# Shaping a minibinder for the peroxide operon regulator

The binder covers a surface of the bacterial peroxide operon regulator made of helices and loops, where hydrophobic side chains lie among charged residues and exposed backbone. The binder itself is a helical miniprotein of 91 residues.

Target sequence: MALNKVFGNIFPMNNLENKKFFSNIKLTNARKSILDLLLDSKRPLSYEDIKNDIVMDKATFYRNITFFEEHKLINSFESNDKKRYFEIKDKEHLHFICDICSNIECIFEKPNFSLKNYKIENIILKGQCKDCNKNG

Starting binder: SAVEEYKKEMEKLLKDAEKEAKEADLSNLKEFMEWYDETQEFFGKMKKKAKSTEMFRIFLRLLIKFNTLADKEAEKNKDDLQKQAEEALKQ

All structures here are predictions, and every effect on binding is computed from them, not measured. Each variant makes one or more swaps in the running best, initially the starting binder, and is compared with it. Swaps are always in the binder, and target residues are marked as such.

## Helix 3 and its neighbours

Q: What does Arg57Glu do in helix 3?

A: Predicted affinity falls sharply. Arg57 rests against target Leu39 and hydrogen-bonds to its backbone, whereas the variant has no reliable placement. Glutamate cannot donate that bond, and its negative charge may be unwelcome near target Asp40.

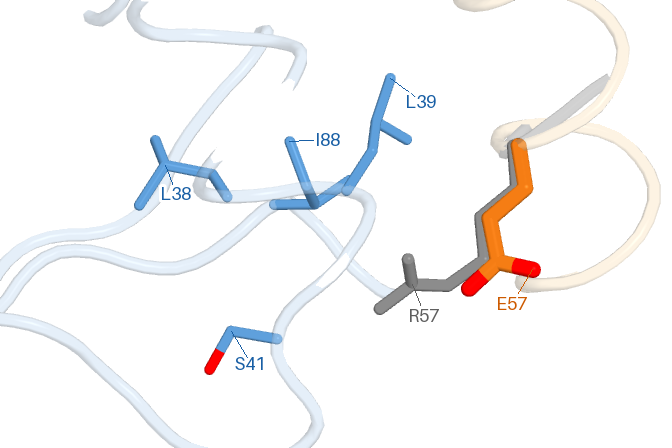
Arg57Glu is overlaid on the earlier pose, with the old side chain gray, the new one orange, and target Leu38, Leu39, Ser41 and Ile88 blue. These views use one predicted model apiece and draw its polar contacts as dashes; some don't hold up in repeat predictions, and the text doesn't count them.

Q: How does Glu41Asp/Lys51Gly/Arg57Ala/Leu60Tyr fare?

A: It is far less likely to bind, by the model, and its position is uncertain. Glu41 in helix 2 and Lys51 in a loop have little target contact to lose. Arg57 meets target Leu39, and Leu60 sits against target Leu39, Leu73 and Ile88, making those two swaps the likelier causes.

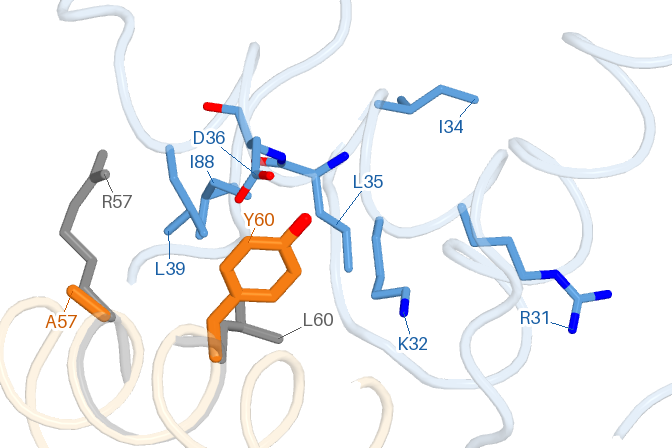
Leu60Tyr and Arg57Ala are overlaid on the earlier pose near target Leu35, Leu39 and Ile88.

Q: What comes of Met33Phe in helix 2?

A: Predicted affinity is about level, so Met33 stays. Methionine contacts target Phe7, and the ring also reaches target Ile10 and Phe11. Extra hydrophobic contact need not bring a predicted gain.

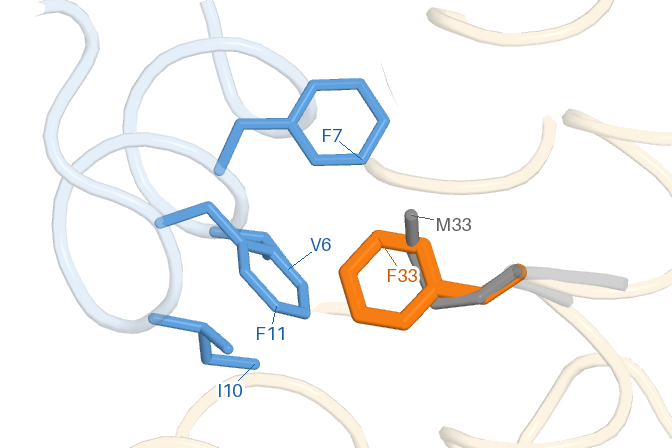
Met33Phe appears beside target Phe7, Ile10 and Phe11.

Q: And Ile64Tyr in helix 3?

A: This is a large predicted loss. Ile64 lies against target Lys32, but with tyrosine the model finds no convincing arrangement. The ring may be too bulky for a space that suits a compact, branched side chain.

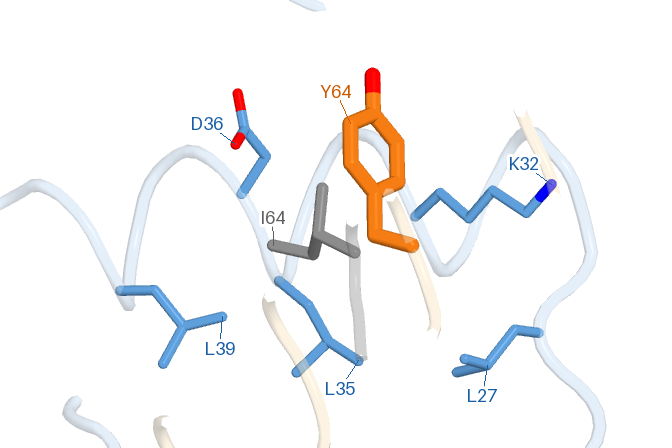
Ile64Tyr is shown with target Lys32, Leu35 and Asp36.

Q: What follows from Phe32Leu/Tyr36Trp/Thr53Arg/Asn67Met?

A: The variant is a poorer predicted binder, with no dependable pose. In the running best, Phe32 contacts target Leu3, while Tyr36 only grazes the surface. Thr53 hydrogen-bonds to target Asp90, and Asn67 to the backbone of target Leu27. Methionine would give up the latter bond, though no single swap can be blamed.

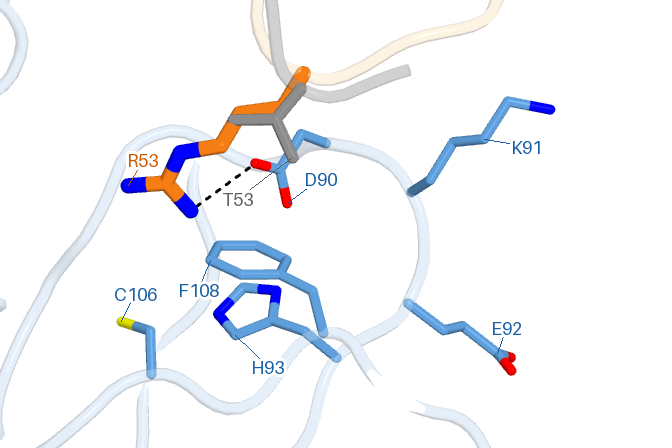
Thr53Arg is shown near target Asp90, Lys91 and Glu92.

## The helix 4 edge

Q: What is the effect of Gln82Met?

A: Predicted binding hardly changes, and the swap is dropped. Glutamine skims target Lys5 and Val6, while methionine finds no lasting partner for its hydrophobic chain. Elsewhere, binder Lys47 gains contact with target Ile25.

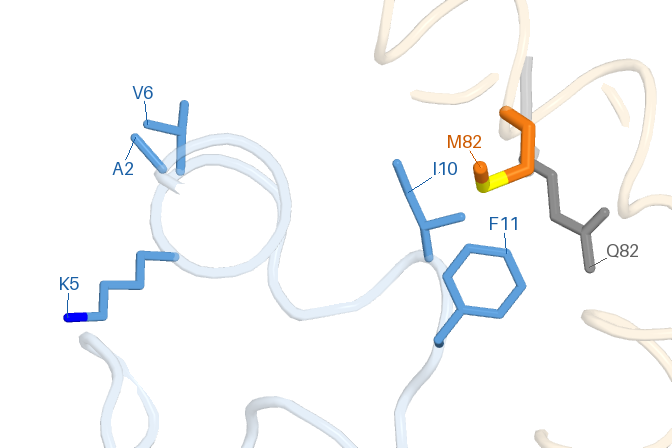
Gln82Met appears with target Lys5, Val6 and Ile10.

Q: How about Lys78Pro?

A: Predicted affinity rises, and this becomes the running best. Lysine has no consistent target contact, and proline only brushes target Ala2. Binder Lys47 again meets target Ile25, as it does without benefit under Gln82Met, so the contacts do not explain the result. Proline may steady the beginning of helix 4.

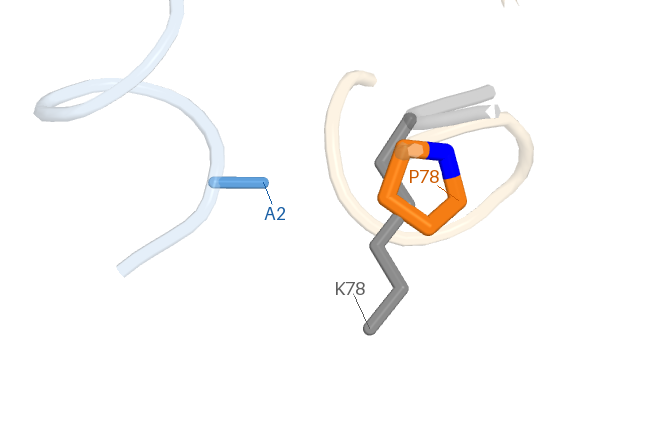
Lys78Pro is shown beside target Ala2.

## Along the face of helix 3

Q: With Pro78 in place, what does Leu60Tyr do alone?

A: It makes a much poorer predicted binder. Leucine nestles among target Leu39, Leu73 and Ile88, while the tyrosine variant cannot be placed reliably. This hydrophobic patch probably has little room for a large ring with a polar tip.

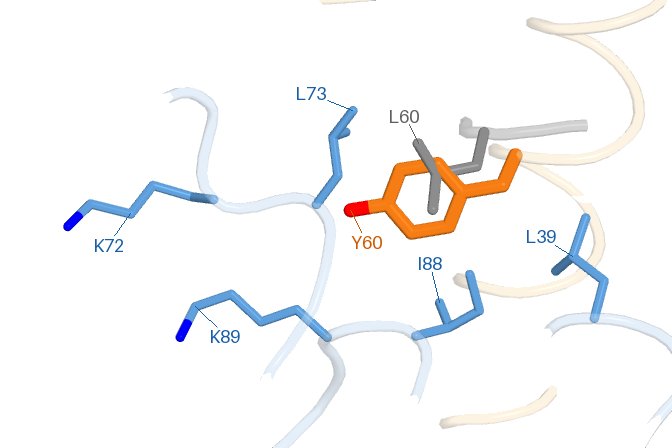
Leu60Tyr appears among target Leu39, Leu73 and Ile88.

Q: What happens with Arg57Val?

A: Predicted affinity falls. Valine still touches target Leu39 but loses the hydrogen bond to its backbone. It is also shorter, uncharged and less suited to a helix, any of which could matter.

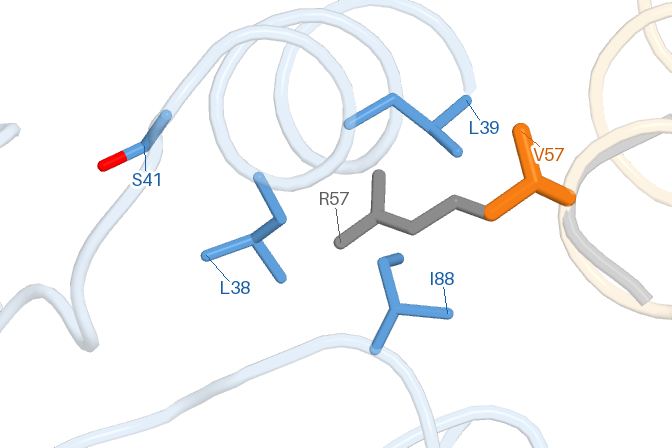
Arg57Val is shown with target Leu38, Leu39 and Ile88.

Q: And with Arg57Asp?

A: The predicted loss is large. Arginine's contacts with target Leu39 give way to an uncertain pose. Both acidic replacements bring larger losses than valine, suggesting that negative charge is a particular liability here.

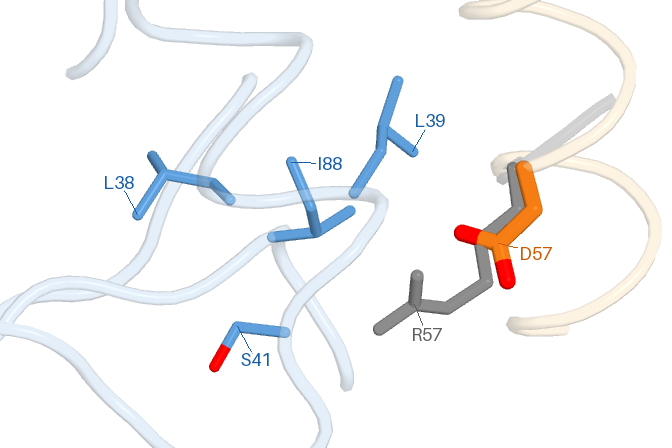
Arg57Asp is overlaid on the earlier pose beside target Leu39 and Ser41.

Q: What about Arg57Lys?

A: It is about as likely to bind, by the model, and Arg57 stays. Lysine leans on target Leu39 without the backbone hydrogen bond. Since valine also lacks that bond yet fares worse, a long, positive side chain seems to matter more than the bond itself.

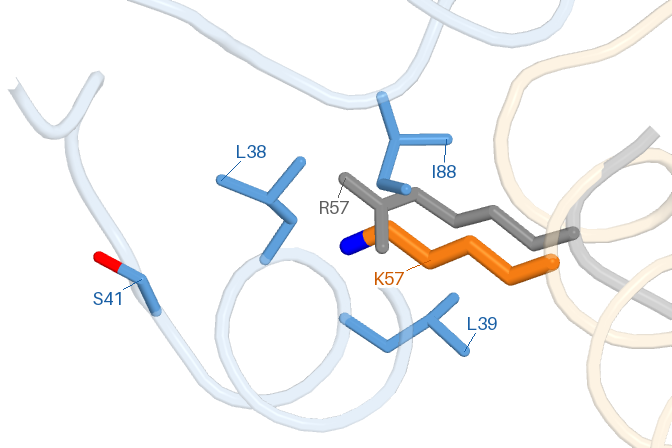
Arg57Lys appears near target Leu39, Ser41 and Ile88.

Q: What does Glu75Val do at the far end of helix 3?

A: The result is a predicted loss. Glutamate lightly touches target Met1 and Ala2, while valine sits more firmly against that alanine. The contacts do not account for the loss, though valine's weaker preference for helices might.

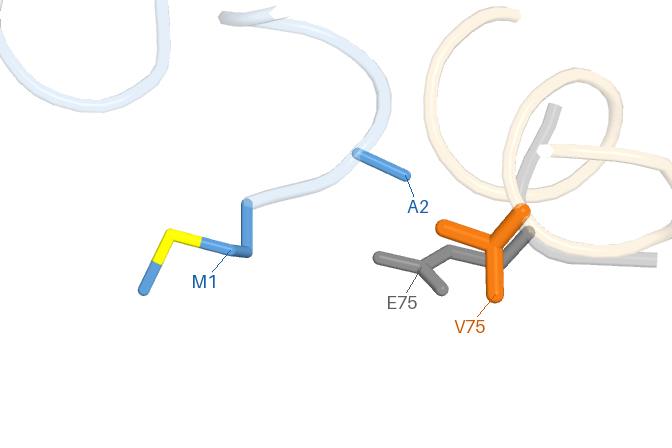
Glu75Val is shown with target Met1 and Ala2.

Q: How does Arg57Tyr/Asp71Leu/Leu81Ile/Leu89Phe compare?

A: Predicted affinity drops steeply, and no clear pose emerges. The variant removes both the positive charge at position 57 and Asp71's salt bridge to target Lys32, two plausible causes. The helix 4 swaps may contribute too, since Leu81 grazes target Val6 and Leu89 contacts target Asn9.

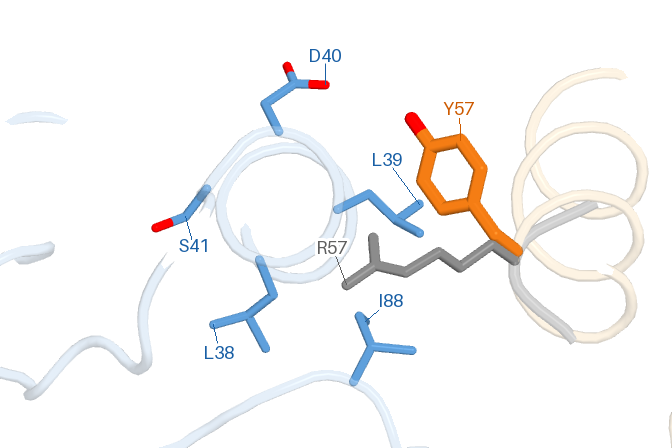
Arg57Tyr is overlaid on the earlier pose near target Leu39, Asp40 and Ser41.

Q: What comes of Glu41Ser/Asp71Ser/Gln82Asn/Gln91Tyr?

A: By the model it is much less likely to bind, and its placement is unreliable. Glu41 and Asp71 form salt bridges with target Lys20 and Lys32 respectively, which neutral serines cannot replace. Gln82 and Gln91 make little or no contact, so the lost charges are the likelier explanation, though neither is tested alone.

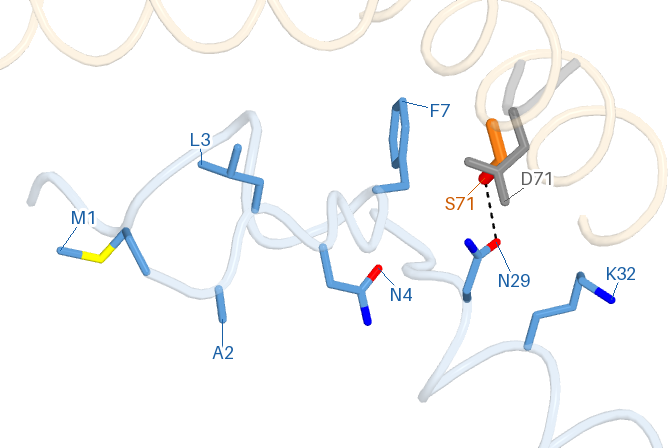
Asp71Ser appears with target Leu3, Asn29 and Lys32.

## Across helices 2 and 3

Q: What is the effect of Phe32Tyr?

A: It is a better predicted binder and becomes the running best. Phenylalanine contacts target Leu3, whereas tyrosine has no stable partner on the target. Binder Asp71 gains a salt bridge to target Lys26, while binder Tyr36, Asp37 and Lys47 lose contact with target Phe7, Phe21 and Ile25 respectively. The hydroxyl may act indirectly, as these contacts offer no clear explanation.

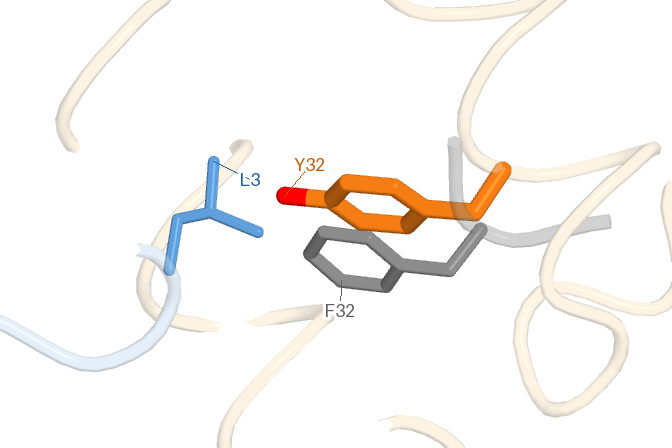
Phe32Tyr is shown beside target Leu3.

Q: How does Asp37Asn/Phe56Leu/Leu60Ile/Asn67Ser fare?

A: It brings a predicted gain, and all four swaps are carried forward. Position 37 remains at the margin, near target Phe21. Leu56 keeps phenylalanine's contacts with target Leu73, Ile88 and Lys89, and Ile60 adds target Leu35 to leucine's partners. Ser67 retains the hydrogen bond to the backbone of target Leu27 and adds one to target Lys32.

Elsewhere, binder Phe59 gains contact with target Ile25 and Leu73, and binder Leu63 with target Ile25. Binder Lys47 and Thr53 lose hydrogen bonds in this comparison. Compact side chains may let helix 3 settle more snugly, but the credit belongs to the set.

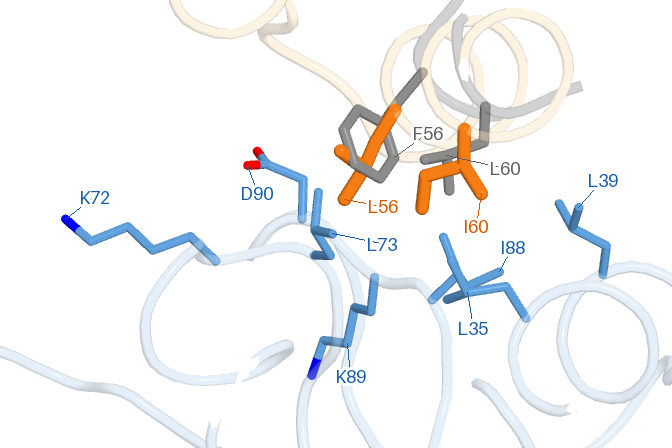
Phe56Leu and Leu60Ile appear with target Leu35, Leu39, Leu73 and Ile88.

Q: What follows from Tyr32Phe/Lys47Tyr/Phe59Met/Glu75Phe?

A: Predicted affinity falls a long way, and the binder shifts on the target. In the running best, Tyr32 now contacts target Leu3 and Phe7, and phenylalanine keeps only the latter. Position 47 moves from target Leu73 to target Phe21 and Phe22, and position 59 from target Ile25 and Leu73 to target Phe22. Phe75 loses glutamate's faint contacts. Leaving target Leu73 may be costly, but the swaps' effects cannot be separated.

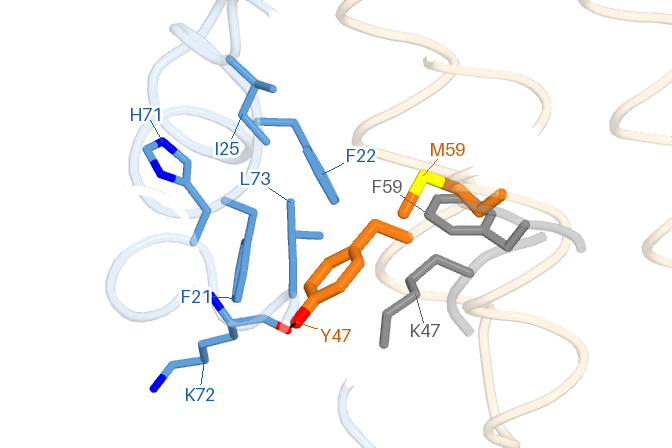
Lys47Tyr and Phe59Met are shown with target Phe21, Phe22, Ile25 and Leu73.

Q: What does Tyr36Phe do in helix 2?

A: The variant is less likely to bind, by the model, so Tyr36 stays. Tyrosine rests on target Leu3, while phenylalanine merely brushes target Lys26 in a shifted pose. Binder Met33 and Thr53 gain contacts, but binder Ser67 loses its hydrogen bond to target Lys32. The hydroxyl may help set the binder's orientation.

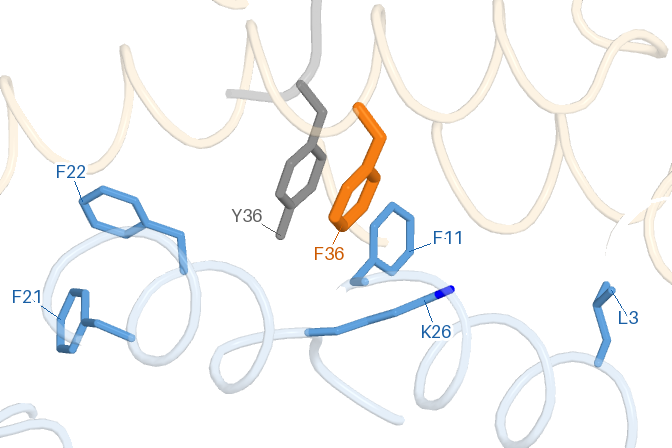
Tyr36Phe appears with target Leu3, Phe21 and Lys26.

## What this target wants from a binder

The best design overall carries Phe32Tyr/Asp37Asn/Phe56Leu/Leu60Ile/Asn67Ser/Lys78Pro. It is a far better predicted binder than the start, with a confidently modelled interface.

Final binder: SAVEEYKKEMEKLLKDAEKEAKEADLSNLKEYMEWYNETQEFFGKMKKKAKSTEMLRIFIRLLIKFSTLADKEAEKNPDDLQKQAEEALKQ

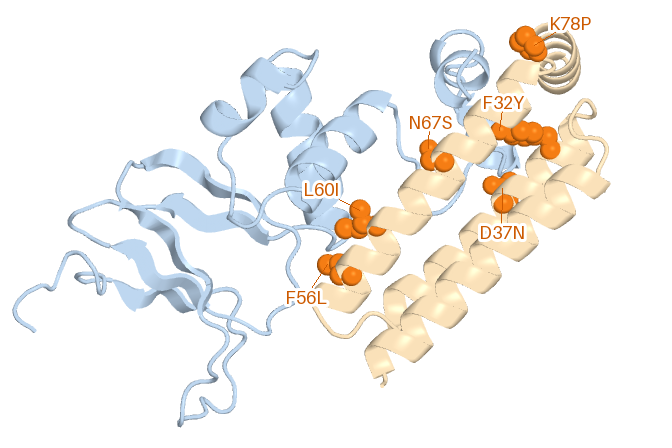
The final complex shows the target in pale blue and the binder in pale orange, with side chains that differ from the start as orange spheres.

The predictions favor a hydrophobic face on helix 3, with Leu56, Phe59, Ile60 and Leu63 covering target Ile25, Leu27, Leu35, Leu39, Leu73 and Ile88. Beside it, they favor a long, positive arginine or lysine at binder position 57. Target Lys32 is surrounded by a compact Ile64, hydrogen bonds from Ser67 and Thr68, and the negative charge of Asp71. Binder Gln40 and Ser67 supply polar partners for exposed target backbone. Toward the target's N-terminal helix, tyrosine is preferred to phenylalanine at binder positions 32 and 36, and proline to lysine at 78.

The predictions argue against tyrosine at 60 or 64, acidic residues at 57, and valine at 57 or 75. Removing Asp71 also looks risky, although that evidence comes only from combined swaps. Added hydrophobic contact at the edges is no assurance of higher predicted affinity.